Reshaping a minibinder against a Streptomyces peptidoglycan endopeptidase

The target is a Streptomyces peptidoglycan endopeptidase, or possibly one domain of it: MGLPENDPSESDPPMKKDPKKEAPKSRAKPVVAFARAQLGKPYVWGGTGPRGYDCSGLVMRAWEKAGVQLPRTTWGQVKAGRATTRGKLVPGDLIISNNGGHVQLYIGDGKVIHAPGKGRTVTTAPLPDPSGVDSYRHITP

The starting binder has 94 residues: QEEYERERARLEENYEEAKAIRQRMEGGNRRRNRRRLRRFLERLYRRAPDPAAREAIARAMRSFARGAPITFRIFEALADFFFERADRLERRAQ

The predicted pose of the binder on its target:
Amino acid sequence: MGLPENDPSESDPPMKKDPKKEAPKSRAKPVVAFARAQLGKPYVWGGTGPRGYDCSGLVMRAWEKAGVQLPRTTWGQVKAGRATTRGKLVPGDLIISNNGGHVQLYIGDGKVIHAPGKGRTVTTAPLPDPSGVDSYRHITP
Amino acid sequence: QEEYERERARLEENYEEAKAIRQRMEGGNRRRNRRRLRRFLERLYRRAPDPAAREAIARAMRSFARGAPITFRIFEALADFFFERADRLERRAQ
Repeated sequence: MGLPENDPSESDPPMKKDPKKEAPKSRAKPVVAFARAQLGKPYVWGGTGPRGYDCSGLVMRAWEKAGVQLPRTTWGQVKAGRATTRGKLVPGDLIISNNGGHVQLYIGDGKVIHAPGKGRTVTTAPLPDPSGVDSYRHITP
Repeated sequence: QEEYERERARLEENYEEAKAIRQRMEGGNRRRNRRRLRRFLERLYRRAPDPAAREAIARAMRSFARGAPITFRIFEALADFFFERADRLERRAQ
């Protein structure tokens, strides 16, 4: 145990395995954190918070936390960012469904957060049935 | 607060009417549905409460007159109009 617990020869390996090959975790951490903080708030048509949200308003406000301004409606959000696939979803990605009538935010582990509709609250849910999905969108900060 | 909720309800009703027209235009009689959309846009324009509302509606009407794919540009302009005003109402209520 000569020197401090920090052996110079071992404690200074170059970080050659840069996470470049696998930039894995979504840079959408503040996006997902914001959405989780909205759980339980009511669905309100036209709502963009803080008291209640509609589906596209929730997603729009969440992405503002990462400095991205999304279109206000699902009709614009269906074209936002870049197309991706169900198998490549990362937290922060959008799922547009019901012929452009709904949007959900992917939060990882096969789950989404969304404002589902009148009489309901912001809630988590499993990924929707693929047959009802119009588009999967990858958003970058 | 009551005026805020009435105005929001009116915006929602107009949006739902626009949605219904859009949905009908994806099936059914195209000529009748285009006339229905034209009359709806003219009504919105005539009743626009301020110059900004009138200009937003006029943008949708210009897209309609150009014969652009109606389901995208006209309804995008209308959606922008309805939801921007809903957002403004929400900001006032805070």

The site centers on two target tryptophans, Trp45 in a loop and Trp75 in a helix, which the binder meets with its first and fourth helices. Around them lie the target's Gly46, Arg72, Thr73, Lys79 and Lys118. All structures and outcomes here are computed, and none has been measured. Each trial modifies the reference, meaning the best design so far, and is compared with it.

The first trial puts phenylalanine in place of the binder's Tyr15, which touches both tryptophans, and histidine in place of Phe83, which rests against the target's Trp45, Gly46, Arg72 and Thr73. The variant ranks worse and cannot be placed reliably. A smaller, more polar ring may suit position 83 poorly, though this trial cannot separate the substitutions.

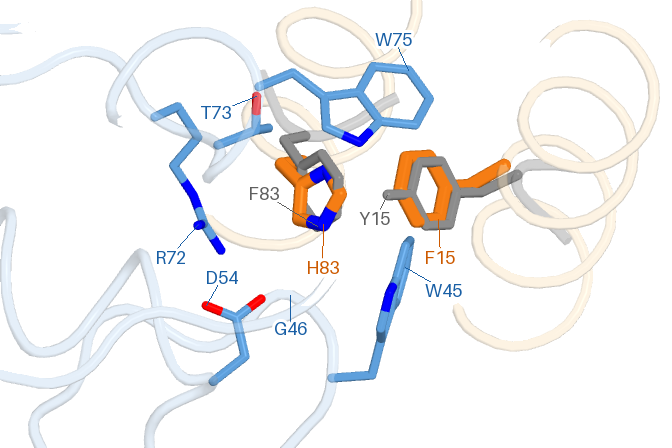
Histidine for Phe83 and phenylalanine for Tyr15 near target Trp45, Arg72, Thr73 and Trp75, with old side chains gray, new ones orange and target residues blue. Throughout, dashed lines are the polar contacts of just the one model drawn; the description keeps to bonds found in a majority of the models.

Next, aspartate replaces the binder's Glu76, which forms a salt bridge with target Lys79, and leucine replaces Ala86, which only grazes target Trp45 and Gly46. The modelled interface improves, and this design becomes the reference. Asp76 keeps the salt bridge, while Leu86 settles against Trp45 and Gly46 and the binder's Phe83 loses touch with Gly46. Added hydrophobic packing is a plausible cause, but neither substitution is tested alone.

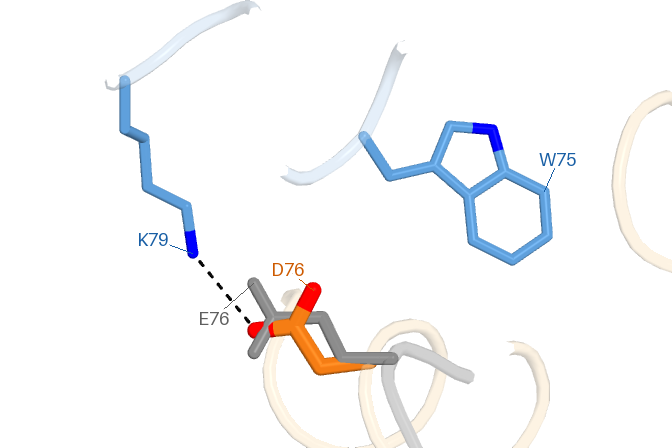
Aspartate in place of Glu76, with target Trp75 and Lys79.

The third trial puts tyrosine in place of the binder's Leu11, which lies against target Trp45. Predicted binding is sharply reduced, and no dependable binding mode emerges. The space beside the tryptophan may be too tight for a ring.

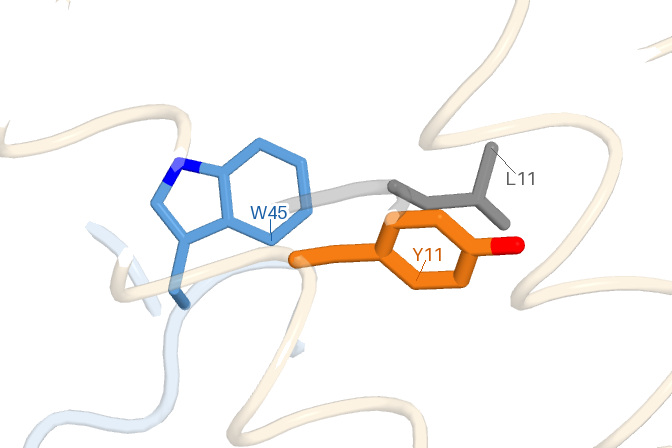
Tyrosine in place of Leu11, beside target Trp45.

The fourth combines asparagine in place of Arg8, tyrosine in place of Phe83 and valine in place of Leu86. Arg8 hydrogen-bonds to the backbone of target Trp45, Phe83 touches Trp45, Arg72 and Thr73, and Leu86 touches Trp45 and Gly46. By the model, this variant is far less likely to bind, and its position is uncertain. Shorter side chains may fall short of Trp45, or the added hydroxyl may not fit.

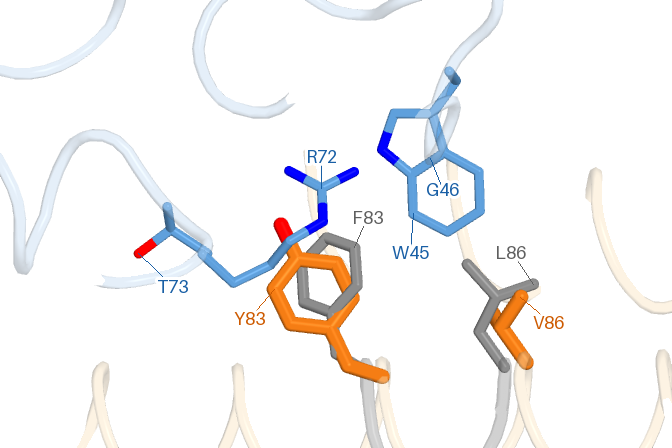
Tyrosine for Phe83 and valine for Leu86, laid onto the reference pose near target Trp45, Gly46, Arg72 and Thr73.

In the fifth trial, lysines replace the binder's Arg8 and Tyr15, both partners of target Trp45, and alanine replaces Gln23. In the reference, Gln23 hydrogen-bonds to the backbone of target Asn98 and touches Asn99. The modelled interface deteriorates badly, leaving no trustworthy arrangement. Trading the ring between the two tryptophans for a flexible, charged chain is one possible cause.

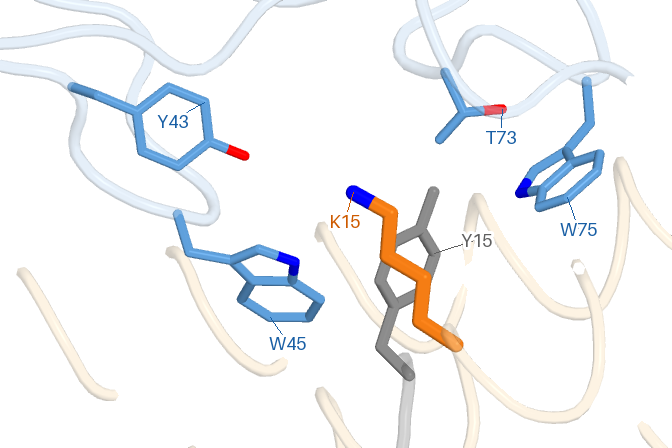
Lysine in place of Tyr15, among target Tyr43, Trp45, Thr73 and Trp75.

The sixth puts isoleucine in place of Leu11, phenylalanine in place of Tyr15 and leucine in place of Phe75. Of these binder residues, the first touches target Trp45, the last target Trp75, and Tyr15 both. The design ranks far worse and has no convincing placement. All three new residues are hydrophobic, which suggests that shape matters here as well as greasiness.

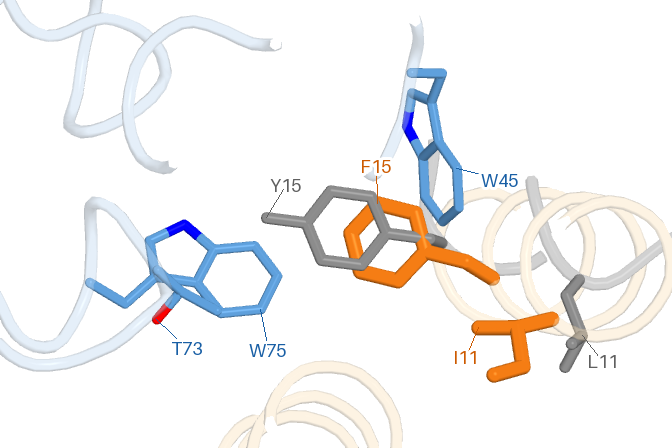
Phenylalanine for Tyr15 and isoleucine for Leu11, with target Trp45, Thr73 and Trp75.

Methionine then replaces the binder's Gln23, the neighbor of target Asn98 and Asn99. Predicted binding is essentially unchanged, and the reference stays. Met23 lies against both asparagines and hydrogen-bonds to Asn99 through its own backbone. These contacts may offset the lost bond to Asn98, so the glutamine amide seems dispensable.

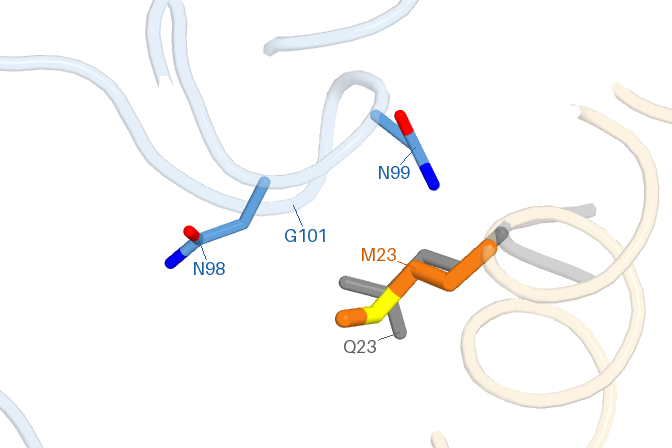
Methionine in place of Gln23, near target Asn98, Asn99 and Gly101.

The eighth trial puts arginine in place of the binder's Glu12, which leans on target Trp45 and forms a salt bridge with target Lys118. This is predicted to diminish binding, and the docking becomes unreliable. The likely reason is that a positive charge now faces the lysine.

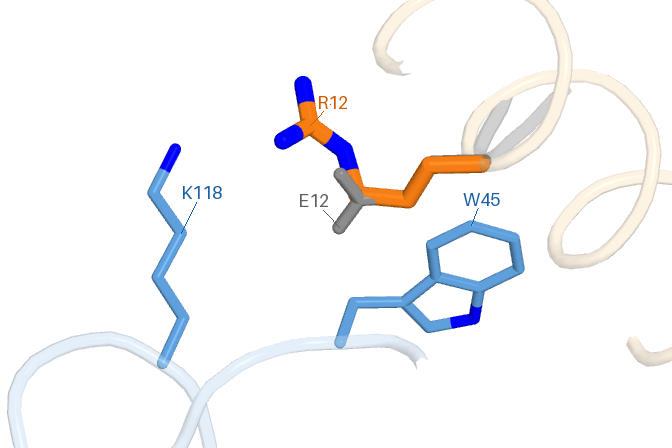
Arginine in place of Glu12, with target Trp45 and Lys118.

In the ninth, glutamine replaces Arg8, glutamate replaces Tyr15 and serine replaces Gln23, altering the binder's contacts with target Trp45, Trp75, Asn98 and Asn99. The result ranks far worse, with no clear binding mode. As in the fifth trial, a charge at position 15 accompanies a large loss, but the same two other positions change with it.

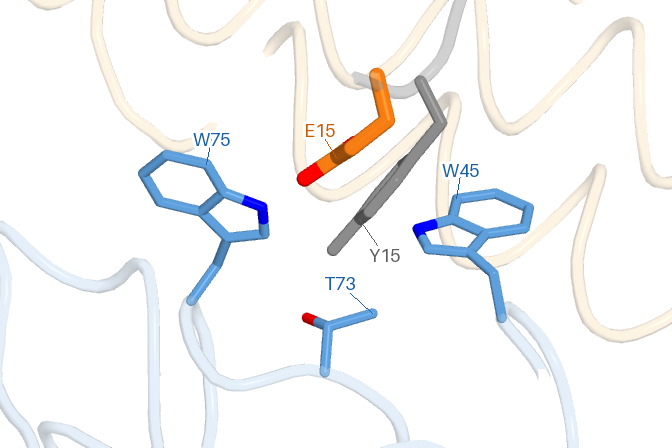
Glutamate in place of Tyr15, near target Trp45, Thr73 and Trp75.

The tenth trial puts aspartate in place of the binder's Glu12, the partner of target Trp45 and Lys118. Predicted binding falls steeply, and the model cannot settle on a complex. Charge alone is therefore insufficient. Glutamate's extra methylene probably lets it lie along the tryptophan and still reach the lysine.

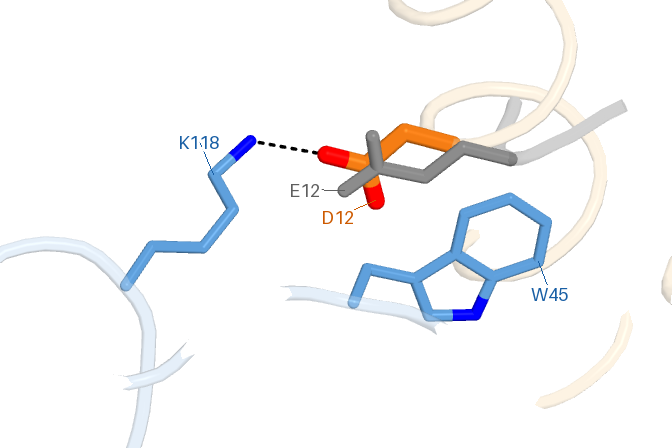
Aspartate in place of Glu12, with target Trp45 and Lys118.

Next come tyrosine in place of Glu12, lysine in place of Tyr15 and leucine in place of the binder's Phe75. Between them, the old residues touch both target tryptophans and Lys118. The modelled interface deteriorates severely, and its geometry is left in doubt. Losing the acid and both original rings offers several explanations that cannot be told apart.

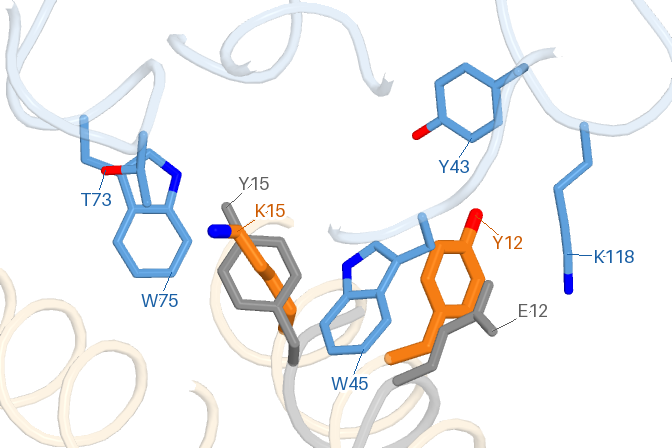
Lysine for Tyr15 and tyrosine for Glu12, laid onto the reference pose near target Trp45, Trp75 and Lys118.

The twelfth trial puts phenylalanine in place of the binder's Leu11, against target Trp45. The variant is much less likely to bind, by the model, and finds no reliable seat. Since tyrosine fares similarly, the trouble is probably the ring's bulk or shape rather than a hydroxyl.

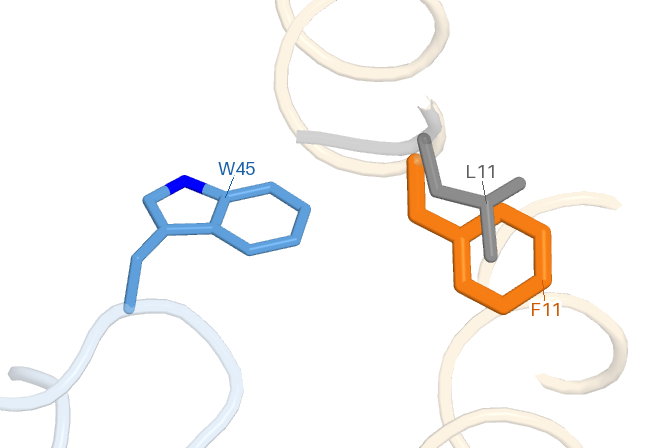
Phenylalanine in place of Leu11, beside target Trp45.

In the thirteenth, glutamate replaces Gln23, aspartate replaces Glu26, a binder loop residue touching target Asn99, and leucine replaces Ala79, which touches target Trp75. The design ranks worse, and the binder shifts. Positions 23 and 26 lose steady contact, while Leu79 still meets Trp75. The binder's Arg8 and Arg22 lose their hydrogen bonds to the target backbone, although Arg8 now lies against Trp45 and Gln94 reaches target Arg51. The larger leucine may displace the binder, or the new acids may suit the asparagine loop poorly.

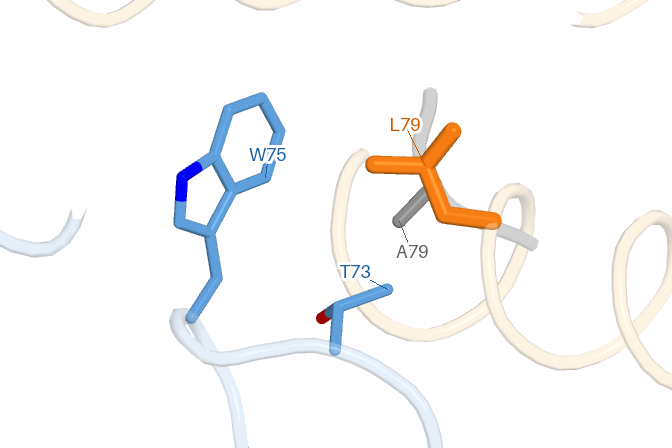
Leucine in place of Ala79, with target Thr73 and Trp75.

The fourteenth trial puts tyrosine in place of the binder's Arg8, which hydrogen-bonds to the backbone of target Trp45. This substitution is predicted to boost binding greatly and is carried into a new reference. Tyr8 retains a hydrogen bond to that backbone and also packs against the tryptophan, a double role that probably explains the gain. Elsewhere, the binder's Ala18 and Phe72 meet target Trp75 as Lys19 and Arg22 draw away. Phe72 also reaches target Val78, and Arg22 loses its bond to Asn99.

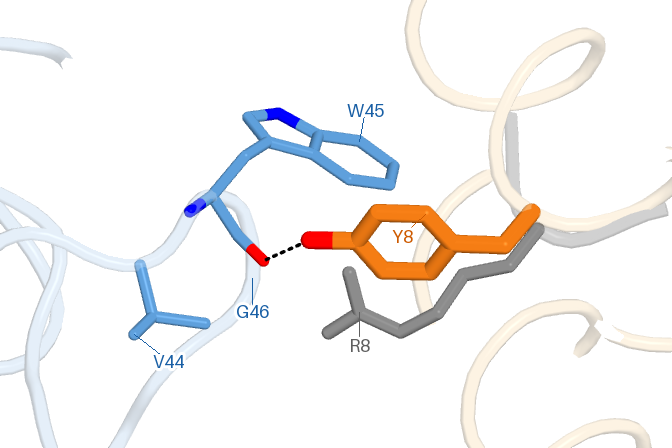
Tyrosine in place of Arg8, beside target Val44, Trp45 and Gly46.

The fifteenth combines leucine in place of Glu12, asparagine in place of Arg22 and tyrosine in place of Leu86. Glu12 engages target Trp45 and Lys118, Arg22 only brushes Trp75 and Asn99, and Leu86 covers Trp45 and Gly46. Predicted binding is greatly reduced, with no credible placement. The missing salt bridge fits the earlier results at position 12, though tyrosine could also crowd the target's loop.

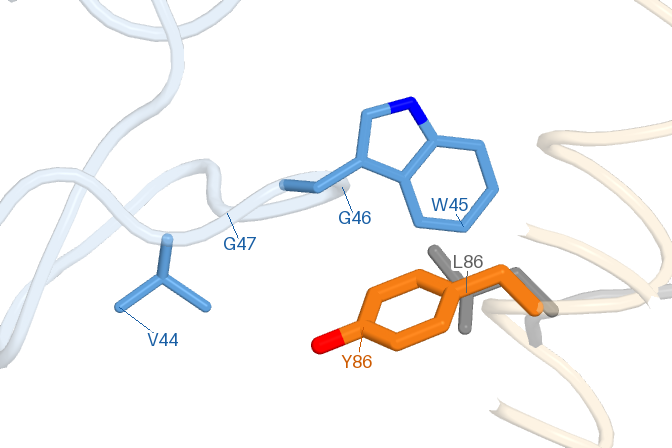
Tyrosine in place of Leu86, near target Val44, Trp45, Gly46 and Gly47.

The sixteenth puts phenylalanine in place of Tyr15, between the target tryptophans, proline in place of Glu26, beside target Asn99, and leucine in place of Asp80, which has no steady target contact. The modelled interface improves greatly, and all three substitutions are kept. Phe15 and Pro26 preserve their predecessors' contacts, while Leu80 meets target Thr73. The binder's Ala79 also reaches Thr73, and Asp76 hydrogen-bonds to it, giving up the Lys79 salt bridge. Lys19 returns to target Trp75, while Ala18 and Phe82 leave it. Closer packing around Thr73 may drive the gain, but no substitution is isolated. Phe15 is tolerated here, which casts suspicion on its companions in the first and sixth trials.

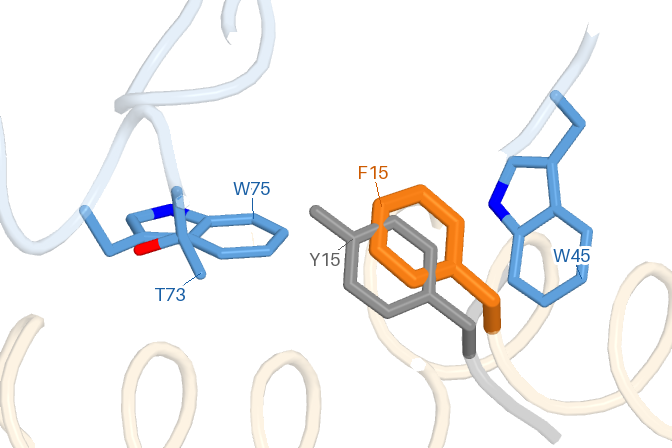
Phenylalanine in place of Tyr15, with target Trp45, Thr73 and Trp75.

This design is the best overall and ranks far better than the start, with a confidently predicted interface. It carries Tyr8, Phe15, Pro26, Asp76, Leu80 and Leu86: QEEYEREYARLEENFEEAKAIRQRMPGGNRRRNRRRLRRFLERLYRRAPDPAAREAIARAMRSFARGAPITFRIFDALALFFFERLDRLERRAQ

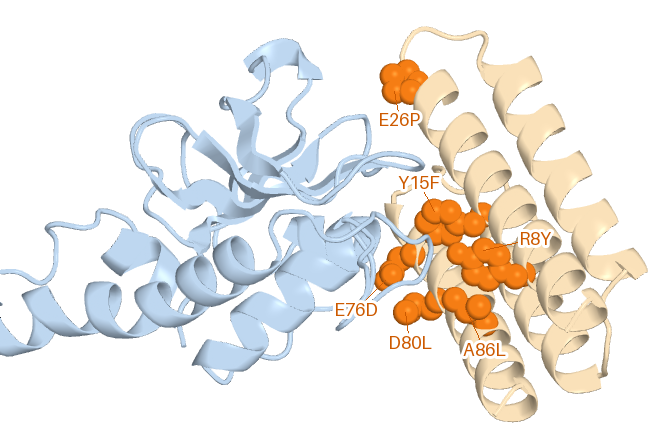
The final complex, with the target pale blue, the binder pale orange and side chains that differ from the start as orange spheres.

The predictions favor a binder that encloses both target tryptophans. Around Trp45, they favor tyrosine at binder position 8 for packing and hydrogen bonding, leucine at 11, and glutamate at 12 to reach target Lys118, supported by Phe82, Phe83 and Leu86. An aromatic ring at 15 spans the tryptophans, and the binder's Phe72, Phe75 and small Ala79 line target Trp75. Asp76 and Leu80 engage target Thr73, while position 23 accepts glutamine or methionine beside the asparagine loop. The clearest things to avoid are aromatic rings at 11 and a shorter or oppositely charged side chain at 12. Charges at 15 and replacements for Phe75 or Phe83 also look unfavorable, though they appear only alongside other substitutions.